Client: The target is a bacterial N-acetylmuramoyl-L-alanine amidase: MKRMKYLKLIGILLLFSAKLKAQTDAINIIQRPIEFNQERIDLSLDYMRTHYGIVQKTPTINPLMIVLHYTEVGTLEHNIRYFNNTYLNGRKNLSRESALNVSSQFIIDRDGSIYQLMPPTQFARHTIGLNYCAIGIENIGGSKQPLTEAQAEANAKLIRYLTKKYAIQYLIGHSEYCEFRNSSLWKEKNPNYFTEKYDPGAGFMQKVRTKIRDLHLKSAP

The starting minibinder is: SNVTMKDVEGFDNEQLLRVIIMLIQEILALLPKLKRQTQKNLDQAIATGKDKALEAKLKGEIASIDAQYAGFEALLPAVKKELPKTIAEEAAQ

Here is the predicted structure of the unmutated complex.
């Protein structure tokens, strides 16, 4: 009598615990769309044409790559507000090449919360030469505010999710992007348009790569 | 936990109760995590303000999580009280 009751209760608790574990382990992507008005669409199409030689009617990409970034400064809300502007403010070297503001498809807060700012297949300006094939993931933090373990875990979950949906072949940090300048993947038409980048840091990239080593993502052409 | 029904088939009543206690403790650790995730989605839905049906659904899910937590929190001491009784019964055999 007692034994049977305990075994039945264990069975129920195992099923309930397994369901809860599956729910808590599932990726949670919070929708926070930025504005993508007609002017932003037009600027995106113009960027793709003039910088990559790509002529399309929609500002869409076929993702082959994920690029990790950090924001360097500002809170989640400050950075989302900044990305929500259609036009780039300041940054004369970037503004000379296009008025289109920088952005990314995703941004990850300090606690590992994942926010989606646009469809993953929508064009975002975040990595010279590679925007046409790259999903950008921003991380709140920078050189004076080290990225967190929660952010490393969240990046790994998001990368795993994205590799199930898209034919992603590469994972790089922004600091690694110049390795592609002499590859067939680099489409930037202006040969002088590149700069040295340091984000998100080699240590952070190692933490993320260790968590998803089984995906066998390339770090260079 | 990695426990399966096969793992417990040979267990005595003390061992079964310890598994029950462990599973309840595991559930009590998981429910706050699920609530935190659900609360973040609700906070964003409220801030966006464009889908009242979604807001209501998420509020209901949080209420369900709270009710589940309260139930297991009450269950845990009741199960723990059975453990010394079971140990004494088995020792008397």
């Amino acid at each position: 009598m007692k034994r049977m009751k305990y075994l039945k209760l264990i069975g129920i608790l195992l099923l309930f615990s397994a369901k809860l574990k599956a729910q808590t382990d599932a990726i949670n992507i919070i929708q926070r769309p930025i504005e993508f008005n007609q002017e932003r669409i037009d600027l995106s199409l113009d960027y793709m044409r003039t910088h990559y030689g790509i002529v399309q009617k929609t500002p869409t990409i076929n993702p082959l790559m994920i690029v990790l970034h950090y924001t360097e400064v500002g809170t989640l809300e400050h950075n989302i507000r900044y990305f929500n502007n259609t036009y780039l403010n300041g940054r004369k070297n970037l503004s000379r090449e296009s008025a289109l503001n920088v952005s990314s498809q995703f941004i990850i807060d300090r606690d590992g919360s994942i926010y989606q700012l646009m469809p993953p297949t929508q064009f975002a300006r975040h990595t010279i030469g590679l925007n046409y094939c790259a999903i950008g993931i921003e991380n709140i933090g920078g050189s004076k505010q080290p990225l967190t373990e929660a952010q490393a875990e969240a990046n790994a979950k998001l990368i795993r999710y994205l590799t199930k949906k898209y034919a992603i072949q590469y994972l790089i940090g922004h600091s690694e992007y110049c390795e592609f300048r002499n590859s067939s993947l680099w489409k930037e038409k202006n040969p002088n348009y590149f700069t040295e980048k340091y984000d998100p840091g080699a240590g952070f990239m190692q933490k993320v790569r260790t968590k998803i080593r089984d995906l066998h993502l390339k770090s260079a052409p | 936990s990695n426990v399966t029904m096969k793992d417990v088939e040979g267990f005595d009543n003390e061992q079964l109760l310890r598994v029950i206690i462990m599973l309840i403790q595991e559930i009590l650790a998981l429910l706050p995590k699920l609530k935190r995730q659900t609360q973040k989605n609700l906070d964003q839905a409220i801030a966006t303000g464009k889908d009242k049906a979604l807001e209501a659904k998420l509020k209901g899910e949080i209420a369900s999580i709270d009710a589940q937590y309260a139930g297991f929190e009450a269950l845990l001491p009741a199960v723990k009280k059975e453990l010394p009784k079971t140990i004494a019964e088995e020792a008397a055999q």

Consultant: All structures and binding outcomes here are computed predictions, not assay measurements.

Client: The first step makes Val3→Ile, Asn13→Gly and Leu23→Met in the binder. Val3 grazes target Leu14, Asn13 rests on target Tyr6, and Leu23 meets target Ile10, Leu13 and Leu14. What happens?

Consultant: Predicted binding is essentially unchanged, so the start remains the parent sequence. Gly13 hardly reaches Tyr6, but Met23 keeps both target leucines, probably preserving enough hydrophobic contact.

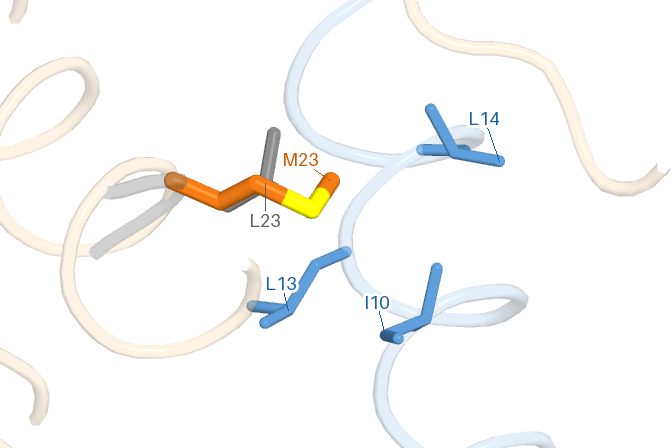
Leu23→Met beside target Ile10, Leu13 and Leu14, with the old side chain gray, the new one orange and target residues blue. The close-ups each come from a single predicted structure, whose polar contacts are dashed; the text counts only contacts that most of the models share.

Client: What about Leu16→Phe and Lys33→Thr? Leu16 lies against target Arg3, Tyr6, Leu7 and Ile10, while Lys33 brushes target Thr24.

Consultant: The pair is predicted to be harmless, without displacing the parent sequence. Thr33 settles against Thr24, and Phe16 keeps leucine's partners, suggesting room for a ring.

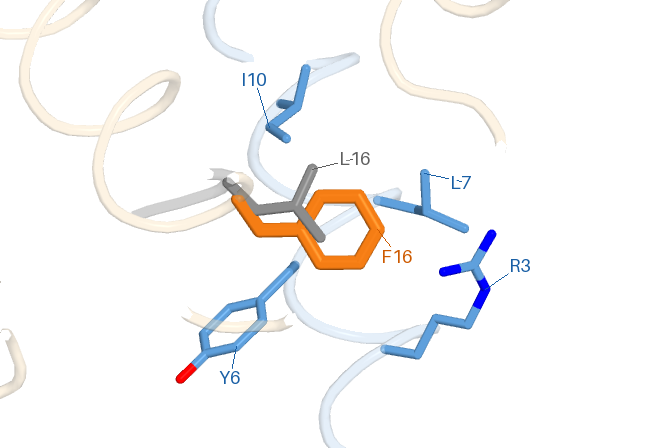
Leu16→Phe among target Arg3, Tyr6, Leu7 and Ile10.

Client: And Phe11→Tyr, Ala47→Ile and Thr48→Val? Phe11 has a backbone hydrogen bond to target Arg3; the others, in binder helix 2, have no lasting contact.

Consultant: This is expected to enhance affinity and becomes the parent sequence. Tyr11 keeps the bond, Ile47 skims target Arg32, and Val48 meets target Arg32 and Pro33. Covering that loop with nonpolar groups may help, though the replacements are not separated here.

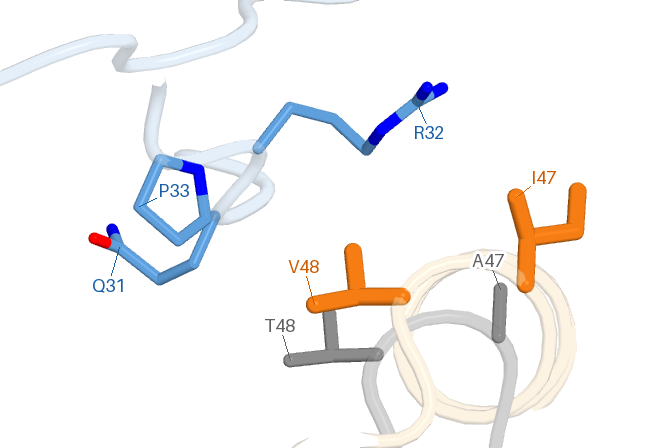
Thr48→Val and Ala47→Ile near target Gln31, Arg32 and Pro33.

Client: Next come Tyr11→Phe and Glu82→Asp. Tyr11 bonds to target Arg3 through the backbone, and Glu82 hydrogen-bonds to target Tyr6.

Consultant: Predicted binding stays about level, and neither is kept. The backbone bond needs no ring hydroxyl. The shorter Asp82 loses its bond to Tyr6, apparently a dispensable one.

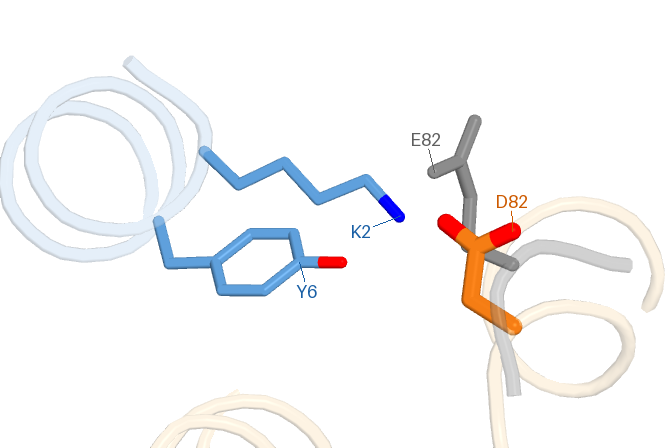
Glu82→Asp near target Lys2 and Tyr6.

Client: How do Val3→Leu, Ala74→Lys and Gln93→Ser fare? Only Val3 touches the target, lightly, at Leu14.

Consultant: They are predicted to be harmless, and the parent sequence stands. Leu3 is just as peripheral, and the other two still make no steady contact.

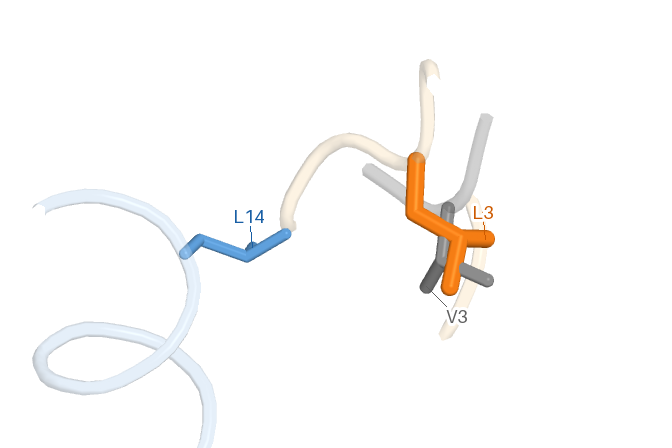
Val3→Leu near target Leu14.

Client: Suppose Val3→Leu comes with Gln44→Ala. Val3 grazes target Leu14; Gln44 contacts target Ile30, Arg32 and Tyr115, hydrogen-bonding to the arginine.

Consultant: Predicted binding is improved, and both enter the parent sequence. Ala44 retains only Arg32, but binder Gln37, Lys40 and Ile47 gain contact with target Asn28, Ser113 and Arg32, respectively. Since Leu3 made little difference in the previous step, alanine is the likelier cause, perhaps by letting helix 2 sit closer.

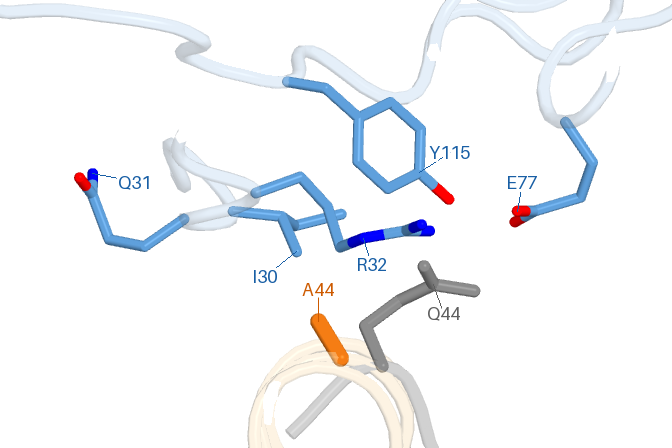
Gln44→Ala with target Ile30, Gln31, Arg32, Glu77 and Tyr115.

Client: What of Asn41→Phe and Phe72→Tyr? Asn41 hydrogen-bonds to target Asn28, and Phe72 leans on target Leu13 and Phe16.

Consultant: No real change in affinity is expected, so neither is adopted. Phe41 spreads over target Asn28, Ile29 and Ile30, possibly offsetting the lost bond. Tyr72 keeps the ring's contacts.

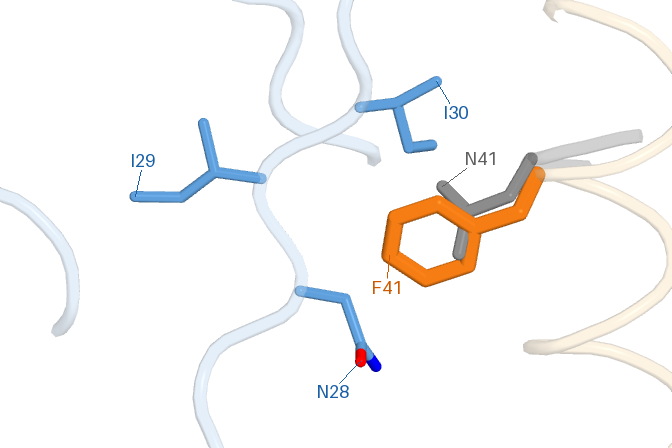
Asn41→Phe against target Asn28, Ile29 and Ile30.

Client: Then Leu23→Met with Ile24→Lys? Both original residues touch target Leu13, and Leu23 also reaches target Leu14.

Consultant: This step is predicted to be harmful and is dropped. Those contacts persist, but binder Glu26 loses its hydrogen bond to target Ser17. Met23 was tolerated earlier, so suspicion falls on lysine's charge beside a hydrophobic surface.

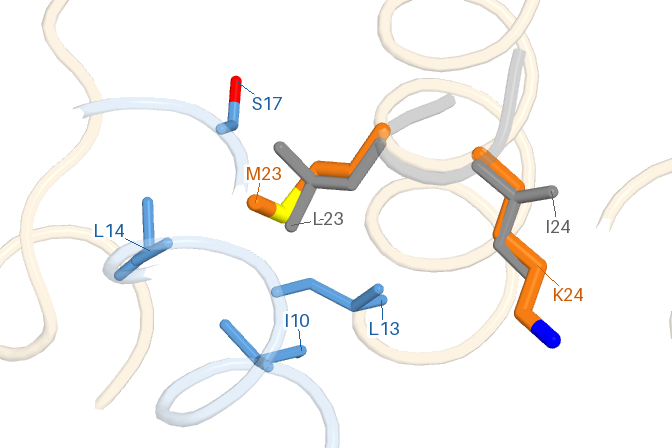
Leu23→Met and Ile24→Lys near target Ile10, Leu13, Leu14 and Ser17.

Client: Consider Leu17→Arg and Ala44→Ile. Leu17 sits against target Tyr6, and Ala44 against target Arg32.

Consultant: Predicted binding is sharply reduced, so the parent sequence stays. Arg17 still meets Tyr6, and Ile44 adds target Ile30 and Tyr115. However, binder Gln37, Lys40 and Ile47 all lose contacts. Isoleucine may wedge the helix away, though the new charge at 17 could also contribute.

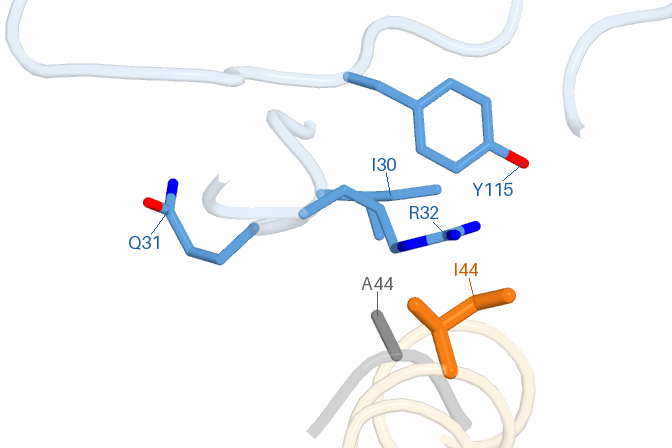
Ala44→Ile among target Ile30, Gln31, Arg32 and Tyr115.

Client: How about Asn41→Gln, Val48→Thr and Glu90→Lys? Asn41 bonds to target Asn28, Val48 covers target Arg32 and Pro33, and Glu90 has no steady partner.

Consultant: Predicted binding is practically unchanged, and none is retained. Gln41 preserves the bond and adds target Ile30, which may compensate for Thr48's looser fit.

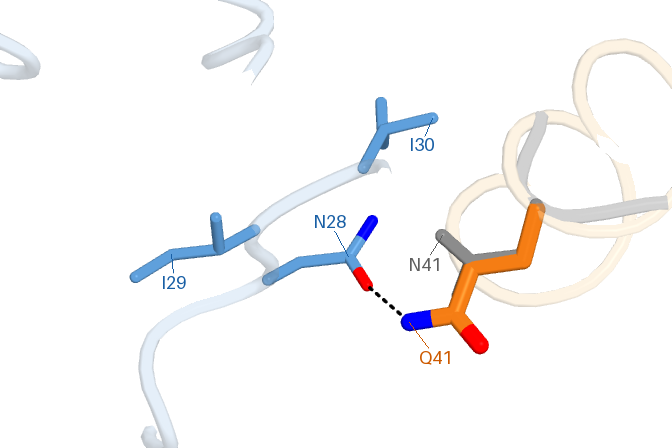
Asn41→Gln beside target Asn28, Ile29 and Ile30.

Client: Now Asp12→Glu, Lys40→Gln and Ala44→Asp. Asp12 brushes target Arg3, and Ala44 meets target Arg32. Lys40 touches target Ile30 and Ser113 and forms a salt bridge with target Asp111.

Consultant: These are expected to reduce affinity greatly and are discarded. Glu12 and Gln40 have no stable contact, and the binder shifts, with Asp44 pairing with target Lys165. Losing the lysine's charge and placing an acid in a tight spot are both plausible causes.

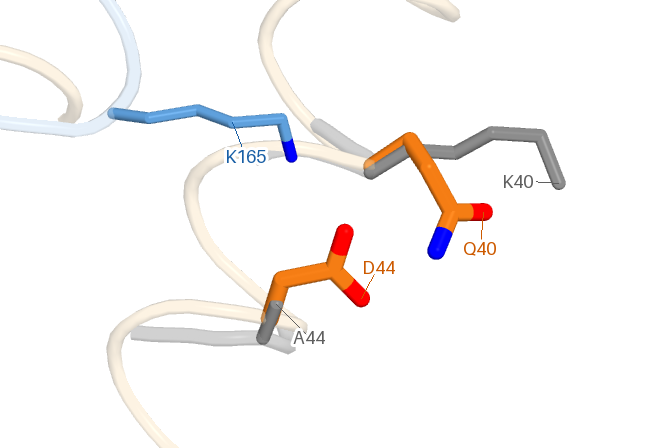
Lys40→Gln and Ala44→Asp with target Lys165, the old binder overlaid on the new pose.

Client: And Val8→Ala with Lys40→Ile? Val8 skims target Arg3, Leu7 and Ile10; Lys40 has its bridge to target Asp111 and neighboring contacts.

Consultant: Predicted binding is reduced, leaving the parent sequence in place. Ala8 nestles against Ile10, while Ile40 keeps only target Ile30. The missing salt bridge is a likely explanation, although it is not isolated.

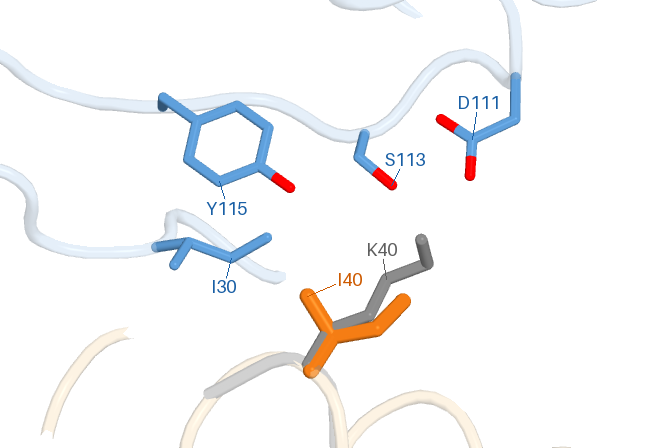
Lys40→Ile near target Ile30, Asp111, Ser113 and Tyr115.

Client: What do Asp12→Asn and Leu23→Phe do? Asp12 lightly contacts target Arg3, and Leu23 lies on target Leu13 and Leu14.

Consultant: They are predicted to be harmless but are not carried forward. Phe23 additionally reaches target Ile10 and Ser17, while binder Met5 loses target Leu14, so contact may simply be redistributed.

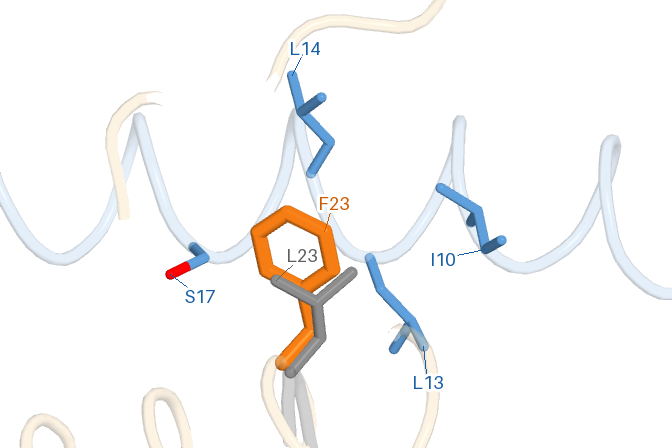
Leu23→Phe against target Ile10, Leu13, Leu14 and Ser17.

Client: Take Lys33→Thr, Ala44→Thr and Phe72→Asp. Lys33 grazes target Thr24, Ala44 meets target Arg32, and Phe72 covers target Leu13 and Phe16.

Consultant: The combination is predicted to be very harmful and is set aside. Asp72 leaves its hydrophobic partners. Thr44 adds target Ile30, but binder Ile47 and Val48 come off the Arg32 loop. Thr33 was tolerated before, so the lost ring, the branched residue at 44, or both are probably responsible.

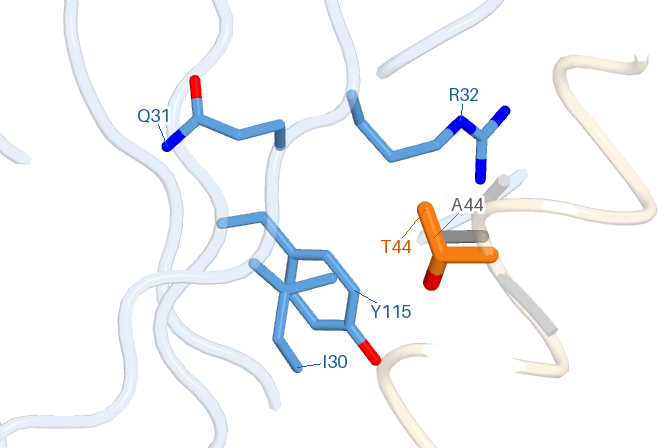
Ala44→Thr among target Ile30, Gln31, Arg32 and Tyr115.

Client: What about Asn13→Gln, Leu17→Ile and Lys50→Arg? Asn13 and Leu17 touch target Tyr6, and Lys50 pairs with target Glu35.

Consultant: Expected affinity holds about steady, and so does the parent sequence. Gln13 and Ile17 both keep Tyr6. Arg50 loses the salt bridge, which seems to contribute little.

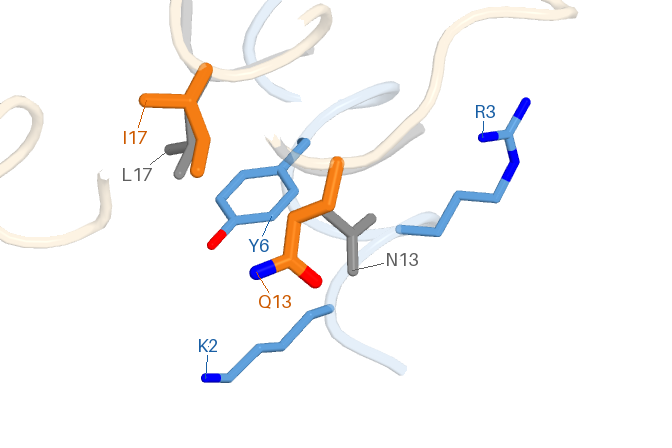
Asn13→Gln and Leu17→Ile near target Lys2, Arg3 and Tyr6.

Client: And Gln37→Asn with Pro77→Ala? Gln37 hydrogen-bonds to the backbone of target Thr24 and, through a backbone bond, to target Asn28. Pro77 has no lasting contact.

Consultant: Predicted binding is effectively unchanged, and neither is taken up. The shorter Asn37 misses Thr24 but retains Asn28, suggesting the Thr24 bond is optional.

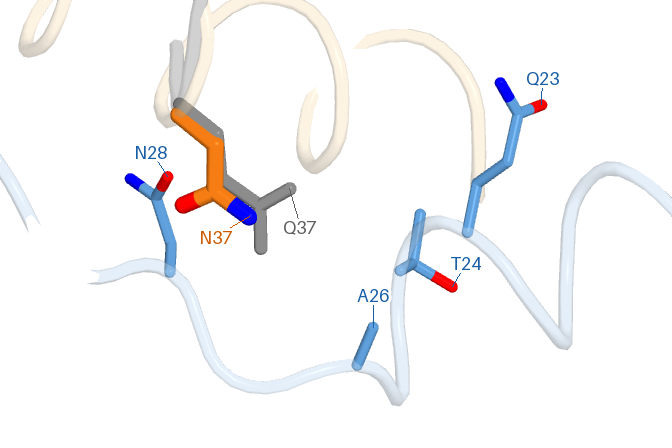
Gln37→Asn with target Gln23, Thr24, Ala26 and Asn28.

Client: What if Tyr11→Phe accompanies Ile47→Ala? Tyr11 has its backbone bond to target Arg3, and Ile47 rests on target Arg32.

Consultant: Reverting both is predicted to be harmless; the parent sequence is kept. The bond survives, while Ala47 only brushes Arg32. That points to Val48 for the third step's gain, though its later replacement alongside Gln41 was tolerated too.

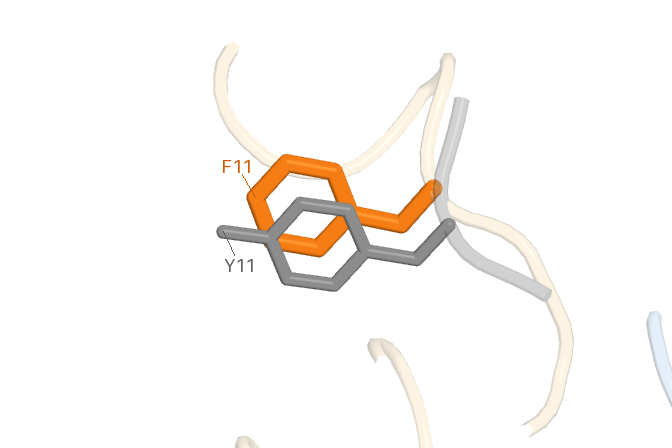
Tyr11→Phe, with no target residue close enough to be drawn.

Client: How about Val19→Thr, Ile27→Thr and Gln37→Leu? Val19 touches target Ile10, Ile27 meets target Phe16 and Ser17, and Gln37 bonds to target Thr24 and Asn28.

Consultant: Predicted binding hardly moves, and none is kept. The threonines hold Ile10 and Phe16, perhaps because they retain a branched shape and a methyl group. Leu37 still touches Asn28, without either hydrogen bond.

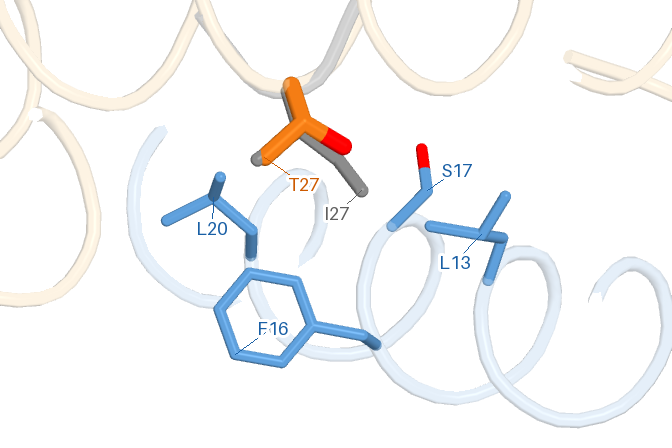
Ile27→Thr near target Leu13, Phe16, Ser17 and Leu20.

Client: Which design is best overall?

Consultant: The one from the sixth step, carrying Val3→Leu, Phe11→Tyr, Gln44→Ala, Ala47→Ile and Thr48→Val. Its predicted binding is greatly improved over the start, and its interface is confidently modelled.

Its sequence is: SNLTMKDVEGYDNEQLLRVIIMLIQEILALLPKLKRQTQKNLDAAIIVGKDKALEAKLKGEIASIDAQYAGFEALLPAVKKELPKTIAEEAAQ

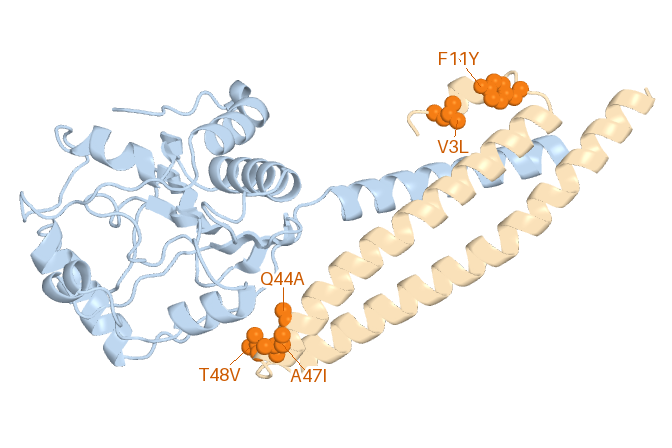
The final complex, with the target pale blue, the binder pale orange and side chains differing from the start as orange spheres.

Client: What does this target want from a binder?

Consultant: The predictions favor a largely hydrophobic face along the target's helix from Tyr6 to Leu20, supplied by binder positions 5, 16, 17, 19, 20, 23, 24, 27, 30, 31 and 34, with an aromatic ring at 72. Larger nonpolar residues fit at 16 and 23, and threonine is tolerated at 19 and 27.

Against the target's Asn28 to Pro33 loop, they favor a small alanine at binder position 44 and, less certainly, valine at 48, with Lys40 reaching target Asp111. The side-chain hydrogen bonds of binder residues 37, 41 and 82 appear negotiable.

They disfavor charges at binder positions 17, 24 and 72, removal of Lys40's charge, and larger residues at 44, though each warning rests on replacements made in combination.